# Side-chain edits in a nanobody against a nitrite reductase subunit

The target was the small subunit of nitrite reductase (NAD(P)H) from Mycobacteriales.

Target sequence: MSVIDAQIAKLDSERLEWTSACPLSHLIPGRGVAVLLRGGEQVALFLLEDGTLRAVGNFDPYGRASVMSRGLVGDRDGEPIVVSPLLKQAFSLVDGRALDDESVSLPVYEIRVWAGVVQVHSTIRAVESVS

Starting nanobody, numbered sequentially along its chain: ELQLVESGGGLVQAGGSLTVSCAASGFTFSTSALGWSRQAPGKERELVAGINDEGYTFYADTVKGRFTISRDNAKNTLYLQMNSLKPEDTAMYYCARQEGGYGTINYKIYWGQGTQVTVSG

The predicted pose of the binder on its target:
């Protein structure tokens, strides 16, 4: 990616906004919550036991249903994962990849807390390194 | 030492405009998440607007479309432009810096002393 292309991507991302999803008090460690973003994207939010926040697409591509927020949270060698409640496929909560099939992934969203409100970025960010 | 010093508050008529400023020092301003909160007498402190280091913003529904947050990294200054002011906007306005909170529930907020905005009419 050229420096000009990176500048264009940065300018486009500056028009994107953080969307308020829920109060932090609505999250329960080890459980997911489904939220609908302004653009119609359905996102599964997870609060992990160590305080880490993760957000992935709620649509299970194997089960073809928006159920990932109801998945079981676990880990594989220290990497947090979620297991679909339908067909038991496991996905990384870090990069969204299906653990058994590197060609399948969930979209991953940036997530934060600002003054007790959980916020999700409204669009998946694709940012190339620029130095 | 971290300092957040608000200024620019005052008395303004309903429908008017006002800009409040926050001069910041004692931390790396350009990489910090910053924001404004307000507190009316007898009420809880309320988040008004925020801006991150890349310029992404958010606003409380009660002020969206009327208030604009901005930052000047060269002057280490945070601004809140307030238009179409209403009596219910009357409050002490606080500059805030948030440390942490990205991808985690672990965060800390540092507050300034505040500047009073009073909207009459």
């Amino acid at each position: 990616m050229s420096v000009i292309d990176a500048q264009i991507a940065k300018l486009d991302s500056e028009r994107l906004e953080w969307t308020s999803a829920c109060p932090l008090s609505h999250l329960i460690p080890g459980r997911g919550v489904a939220v609908l973003l302004r653009g119609g994207e359905q996102v599964a939010l997870f609060l992990l036991e160590d305080g880490t926040l993760r957000a992935v697409g709620n649509f299970d591509p194997y089960g073809r249903a928006s159920v990932m927020s109801r998945g079981l949270v676990g880990d594989r060698d220290g990497e947090p994962i979620v297991v679909s409640p339908l067909l038991k496929q496991a996905f990384s909560l870090v990069d969204g990849r299906a653990l058994d099939d590197e060609s399948v992934s969930l979209p991953v969203y940036e997530i934060r807390v600002w003054a007790g409100v959980v916020q999700v970025h409204s669009t998946i960010r694709a940012v190339e390194s620029v130095s | 030492e971290l300092q957040l010093v608000e200024s620019g508050g005052g008395l303004v008529q309903a429908g008017g405009s006002l800009t409040v400023s926050c001069a910041a020092s004692g931390f790396t301003f350009s990489t910090s998440a910053l924001g404004w909160s307000r507190q009316a007498p007898g009420k809880e402190r309320e988040l008004v607007a925020g801006i991150n280091d890349e310029g992404y913003t958010f606003y409380a529904d009660t002020v969206k479309g009327r208030f604009t947050i901005s930052r000047d990294n060269a002057k280490n200054t945070l601004y809140l432009q307030m238009n179409s002011l209403k009596p219910e906007d009357t409050a002490m306005y606080y500059c805030a810096r948030q440390e942490g909170g990205y991808g985690t529930i672990n965060y800390k907020i540092y507050w300034g002393q505040g500047t009073q905005v009073t909207v009459s009419g």

All structures and outcomes here came from a structure prediction model, not from measurement, and real binding may differ.

## Trial 1: G101D

G101D, in the binder's CDR3 loop, came out far behind the parent sequence in the prediction. G101 had made a backbone-to-backbone hydrogen bond with target V113, a strand residue, whereas the aspartate variant could not be placed reliably. A charged side chain probably fitted poorly where the two backbones ran so close. Glycine stayed.

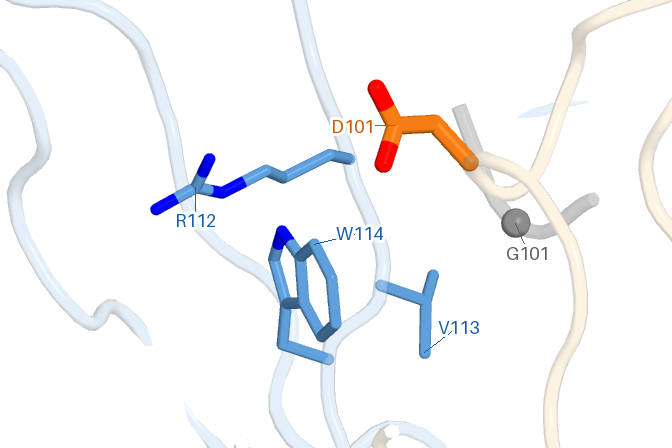
G101D beside target R112, V113 and W114, with the old residue in gray, the new one in orange and the target's residues in blue. In every panel, a dashed line is a polar contact in that particular model; some don't hold up in repeat predictions, and the text doesn't count them.

## Trial 2: G103W

The prediction put G103W, also in CDR3, behind the parent sequence. The backbone of G103 had hydrogen-bonded to the backbones of target L53 and I111. With tryptophan, no dependable binding arrangement emerged, perhaps because the large, rigid ring was hard to accommodate beside those strands. The edit was dropped.

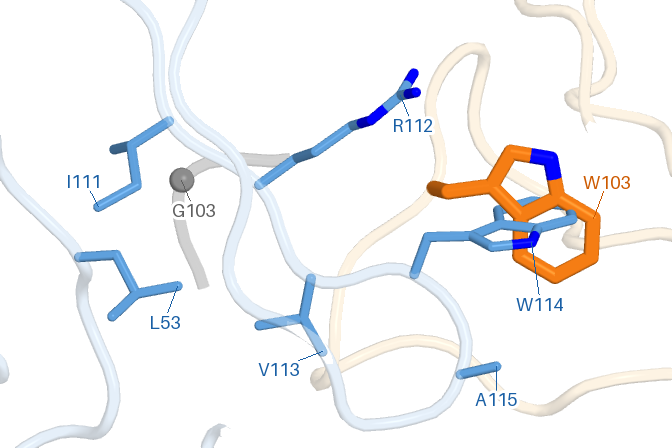
G103W laid onto the parent's pose, near target L53, I111 and V113.

## Trial 3: I105V

I105V came out about level with the parent sequence. In CDR3, I105 had rested against target L24, L47, G51 and L53 and made a backbone hydrogen bond with G51. Valine, one carbon smaller, kept all of this except the contact with target L47. Elsewhere, the binder's own L47 reached target V117, binder F58 met target W18, and binder K64 formed a salt bridge with target E17. The leucine patch seemed to accept either branched hydrophobic residue, and isoleucine remained.

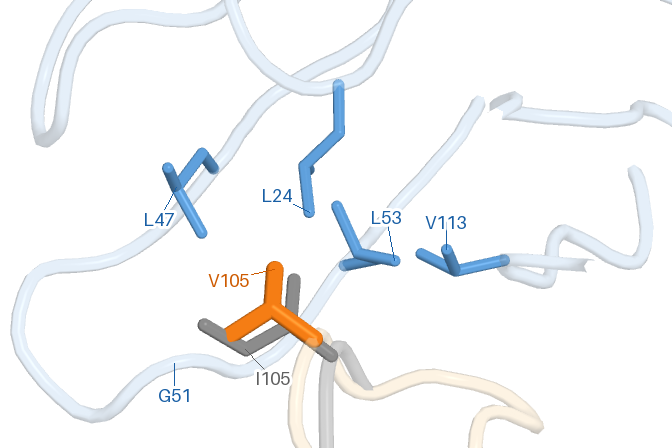
I105V among target L24, L47, G51 and L53.

## Trial 4: Y102L

With Y102L in CDR3, the design was neither ahead of nor behind the parent sequence. Y102 had lain against target W18 and R112 and hydrogen-bonded to the arginine. Leucine only grazed these residues and target E110 and I111, which suggested that the tyrosine's ring and hydroxyl brought little net benefit. The edit was not carried forward.

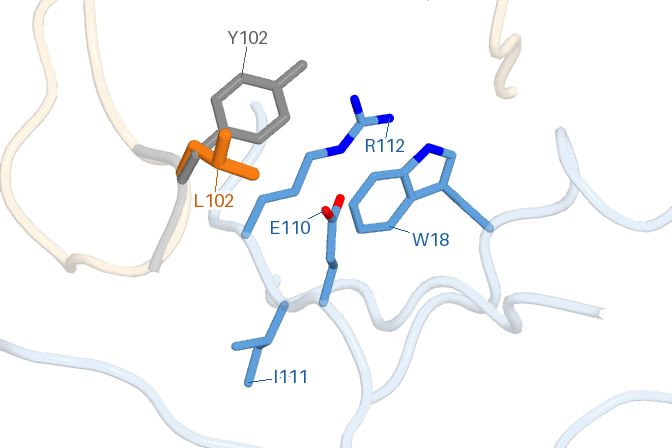
Y102L with target W18, E110, I111 and R112.

## Trial 5: Y56S

Y56S, in CDR2, came out ahead in the prediction and entered the parent sequence. Y56 had leaned on target W18, while serine made no consistent contact. Two salt bridges appeared from the binder's framework, joining D61 to target R38 and K64 to target E17. Removing the bulky ring may have let this face of the nanobody settle more favorably, so that giving up a local contact paid off elsewhere.

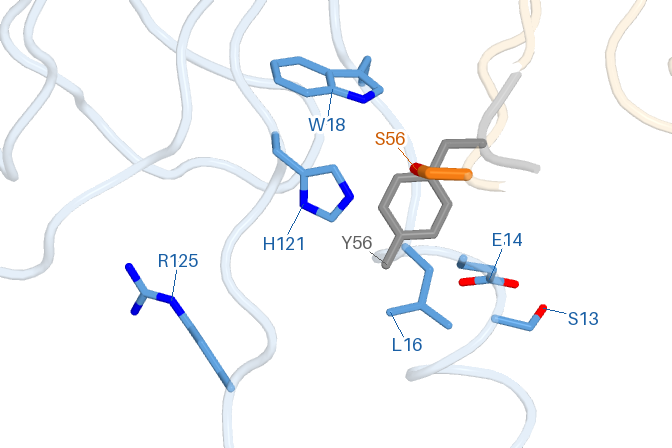
Y56S near target S13, E14, L16 and W18.

## Trial 6: T104L

T104L fell far behind the parent sequence and was discarded. T104, in CDR3, had hydrogen-bonded to the backbone of target G51, and the leucine variant had no trustworthy position on the target. Leucine has no hydroxyl to make that bond, a plausible cause, although its greater bulk may also have mattered.

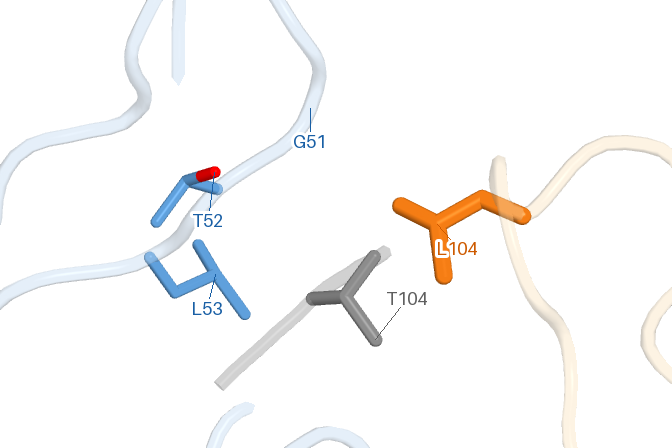
T104L laid onto the parent's pose, beside target G51, T52 and L53.

## Trial 7: G103Q

G103Q finished roughly even with the parent sequence in the prediction. Glutamine preserved glycine's backbone hydrogen bonds with target L53 and I111 and added a hydrogen bond to target R54, while binder L47 gained contact with target A115. This CDR3 position could therefore hold a side chain, perhaps because this one was flexible and found a polar partner. The added contacts brought no clear advantage, and glycine was retained.

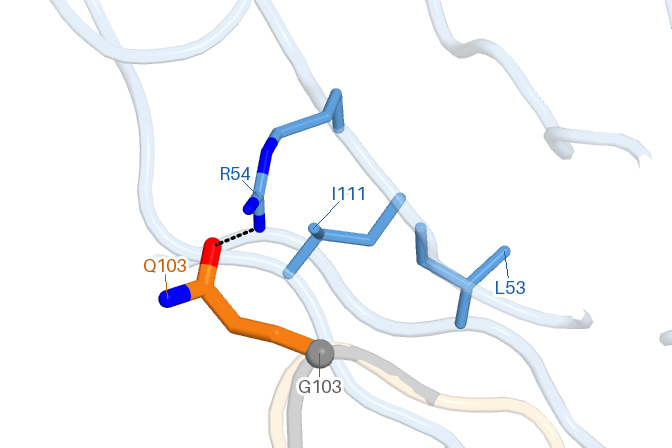
G103Q with target L53, R54 and I111.

## Trial 8: Q98F

The CDR3 edit Q98F left the design far behind the parent sequence. Q98 had hydrogen-bonded to the backbone of target V113 and A115 while lying against W114. The phenylalanine variant could not be docked with confidence. A ring might seem a good neighbor for tryptophan, but it cannot replace an amide's hydrogen bonds, and their loss was a likely cause. Glutamine stayed.

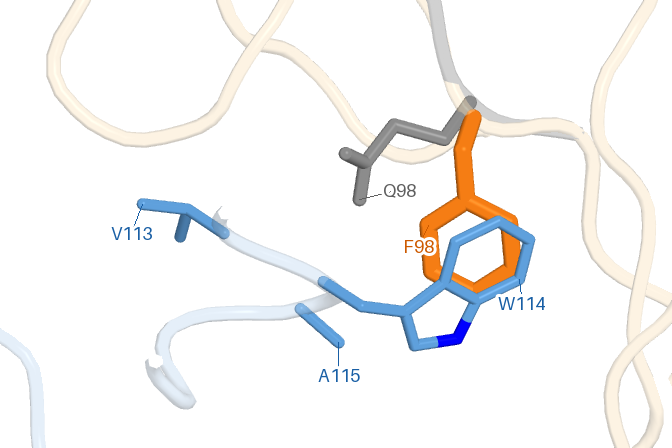
Q98F laid onto the parent's pose, next to target V113, W114 and A115.

## Trial 9: Y107T

In the prediction, Y107T trailed the parent sequence by a wide margin. Y107, in CDR3, had touched target V113 and hydrogen-bonded to the backbone of target G116; with threonine, the binder's placement became uncertain. Threonine also carries a hydroxyl, but was presumably too short to reach the same partner or cover the valine. The edit was set aside.

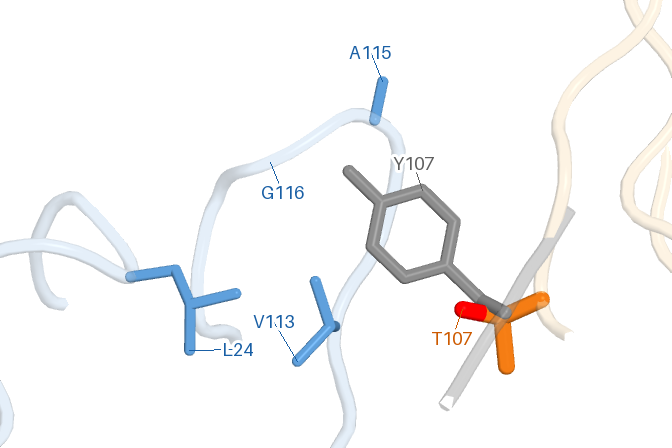
Y107T laid onto the parent's pose, with target L24, V113, A115 and G116.

## Trial 10: Y102Q

Y102Q moved the design ahead in the prediction and joined Y56S in the parent sequence. Glutamine still lay against target R112 but gave up tyrosine's hydrogen bond to it and the contact with target W18. Binder F58 gained a contact with target S20. These changes did not readily explain the gain, though together with Y102L they indicated that this CDR3 position needed no aromatic ring.

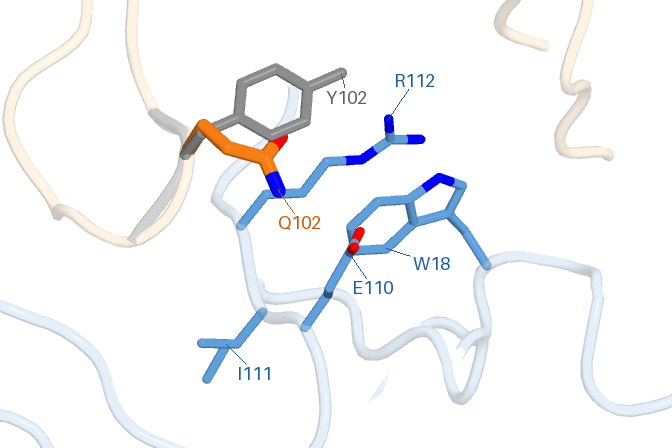
Y102Q beside target W18, E110, I111 and R112.

## Trial 11: G103T

G103T came out far behind the parent sequence and was not kept. Where glycine had paired with the backbones of target L53 and I111, threonine yielded no reliable complex. Since glutamine had been tolerated in an earlier parent sequence, size alone was an unlikely explanation. Threonine branches right next to the backbone, which may have disfavored the loop shape needed for the pairing.

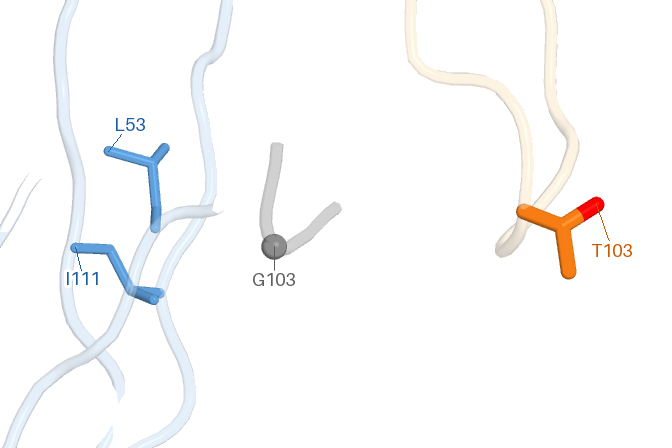
G103T laid onto the parent's pose, by target L53 and I111.

## Trial 12: G103L

The prediction placed G103L far behind the parent sequence, so glycine remained. Its backbone bonds to target L53 and I111 again gave way to an uncertain arrangement. Leucine branches closer to the backbone than glutamine does, and its side chain cannot hydrogen-bond to target R54. Across the replacements tried, the site appeared to admit a slender polar chain but not a branched or bulky one.

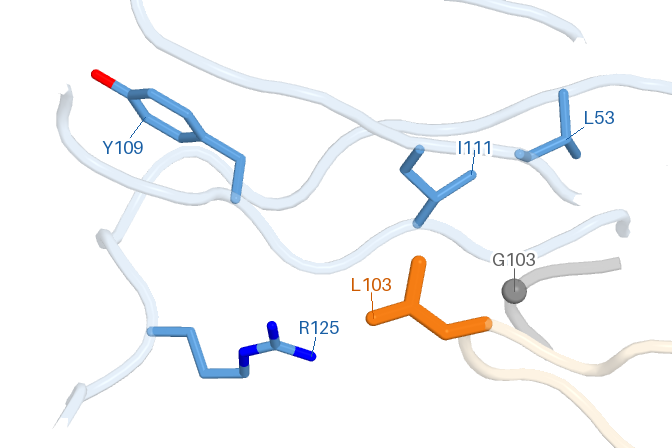
G103L with target L53, Y109, I111 and R125.

## Trial 13: S56Y

S56Y, which restored the starting CDR2 residue, landed far behind the parent sequence. Serine had only brushed target W18, and the returning tyrosine settled against target L16 instead. Binder F58 lost target W18 and Q119, and binder L47 shifted from target W114 to A115. As in trial 5, a large ring here seemed to cost better contacts nearby. Serine was kept.

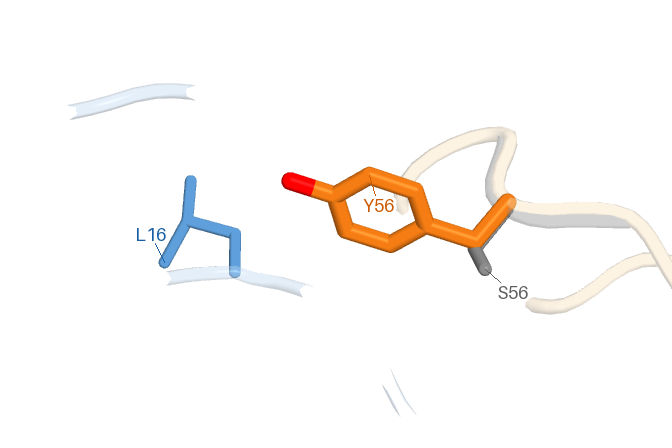
S56Y near target L16, with the parent binder laid onto the variant's pose.

## Trial 14: F58L

With F58L in CDR2, the design dropped far behind the parent sequence. F58 had spanned target W18, S20 and Q119, whereas leucine contacted W114. Binder L47 moved from target W114 to A115, and the salt bridges from binder D61 and K64 to target R38 and E17 disappeared. The broad, flat ring probably helped seat this side of the nanobody in a way leucine could not. Phenylalanine stayed.

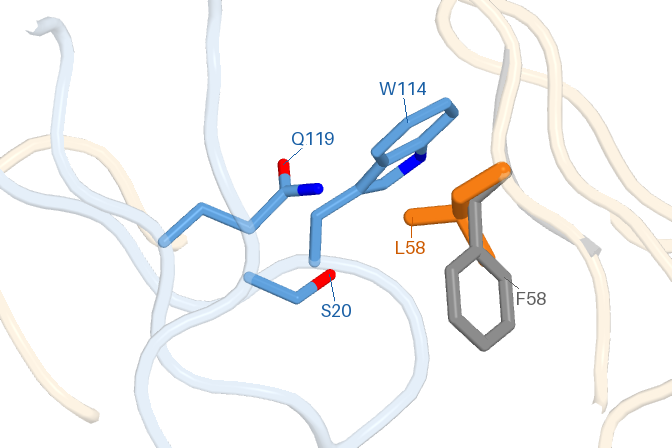
F58L with target S20, W114 and Q119, the parent binder laid onto the variant's pose.

## Trial 15: N52Y

N52Y, in CDR2, came out ahead of the parent sequence in the prediction and was carried forward. N52 had made no lasting contact with the target. Tyrosine reached target W18, R112 and W114 and hydrogen-bonded to Q119. Binder Y107 also gained target A115, while binder F58 lost target S20. The ring probably filled unused space among the tryptophans and arginine, all good partners for an aromatic face, with its hydroxyl suiting the nearby amide.

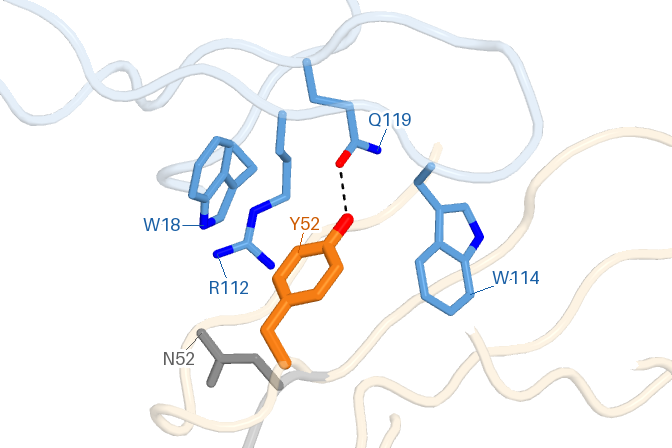
N52Y among target W18, R112, W114 and Q119, the parent binder laid onto the variant's pose.

## The design with N52Y+Y56S+Y102Q

The best design overall carried N52Y+Y56S+Y102Q. It came out far ahead of the starting nanobody, with a confidently predicted interface.

Final sequence: ELQLVESGGGLVQAGGSLTVSCAASGFTFSTSALGWSRQAPGKERELVAGIYDEGSTFYADTVKGRFTISRDNAKNTLYLQMNSLKPEDTAMYYCARQEGGQGTINYKIYWGQGTQVTVSG

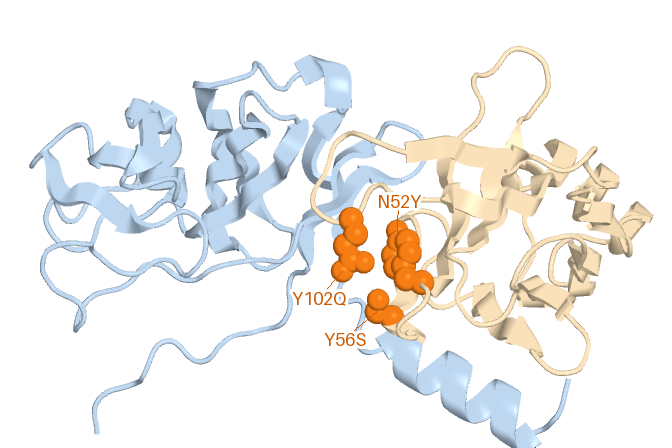
The whole final complex, with the target in pale blue, the binder in pale orange and the side chains of N52Y+Y56S+Y102Q as orange spheres.

## What the predictions favored

The predictions favored a CDR3 that hydrogen-bonded to the target's backbone. Binder G101 paired with target V113, G103 with target L53 and I111, and I105 with target G51. The binder's Q98 amide, small polar T104 and long Y107 also bonded to target backbone. Position 105 suited isoleucine or valine against the target's leucine patch, and position 102 did best with glutamine beside target R112.

In CDR2, they favored aromatic residues at 52 and 58 against target W18, W114 and Q119, with a small serine at 56. In the final model, that serine hydrogen-bonded to target W18, and binder E54 and framework D61 formed salt bridges with target R112 and R38, respectively, although neither acidic residue was tested by an edit.

The binder changes to avoid, by these predictions, were aspartate at 101, branched or bulky residues at 103, hydrophobic replacements at 98 and 104, smaller substitutes for the rings at 58 and 107, and tyrosine at 56.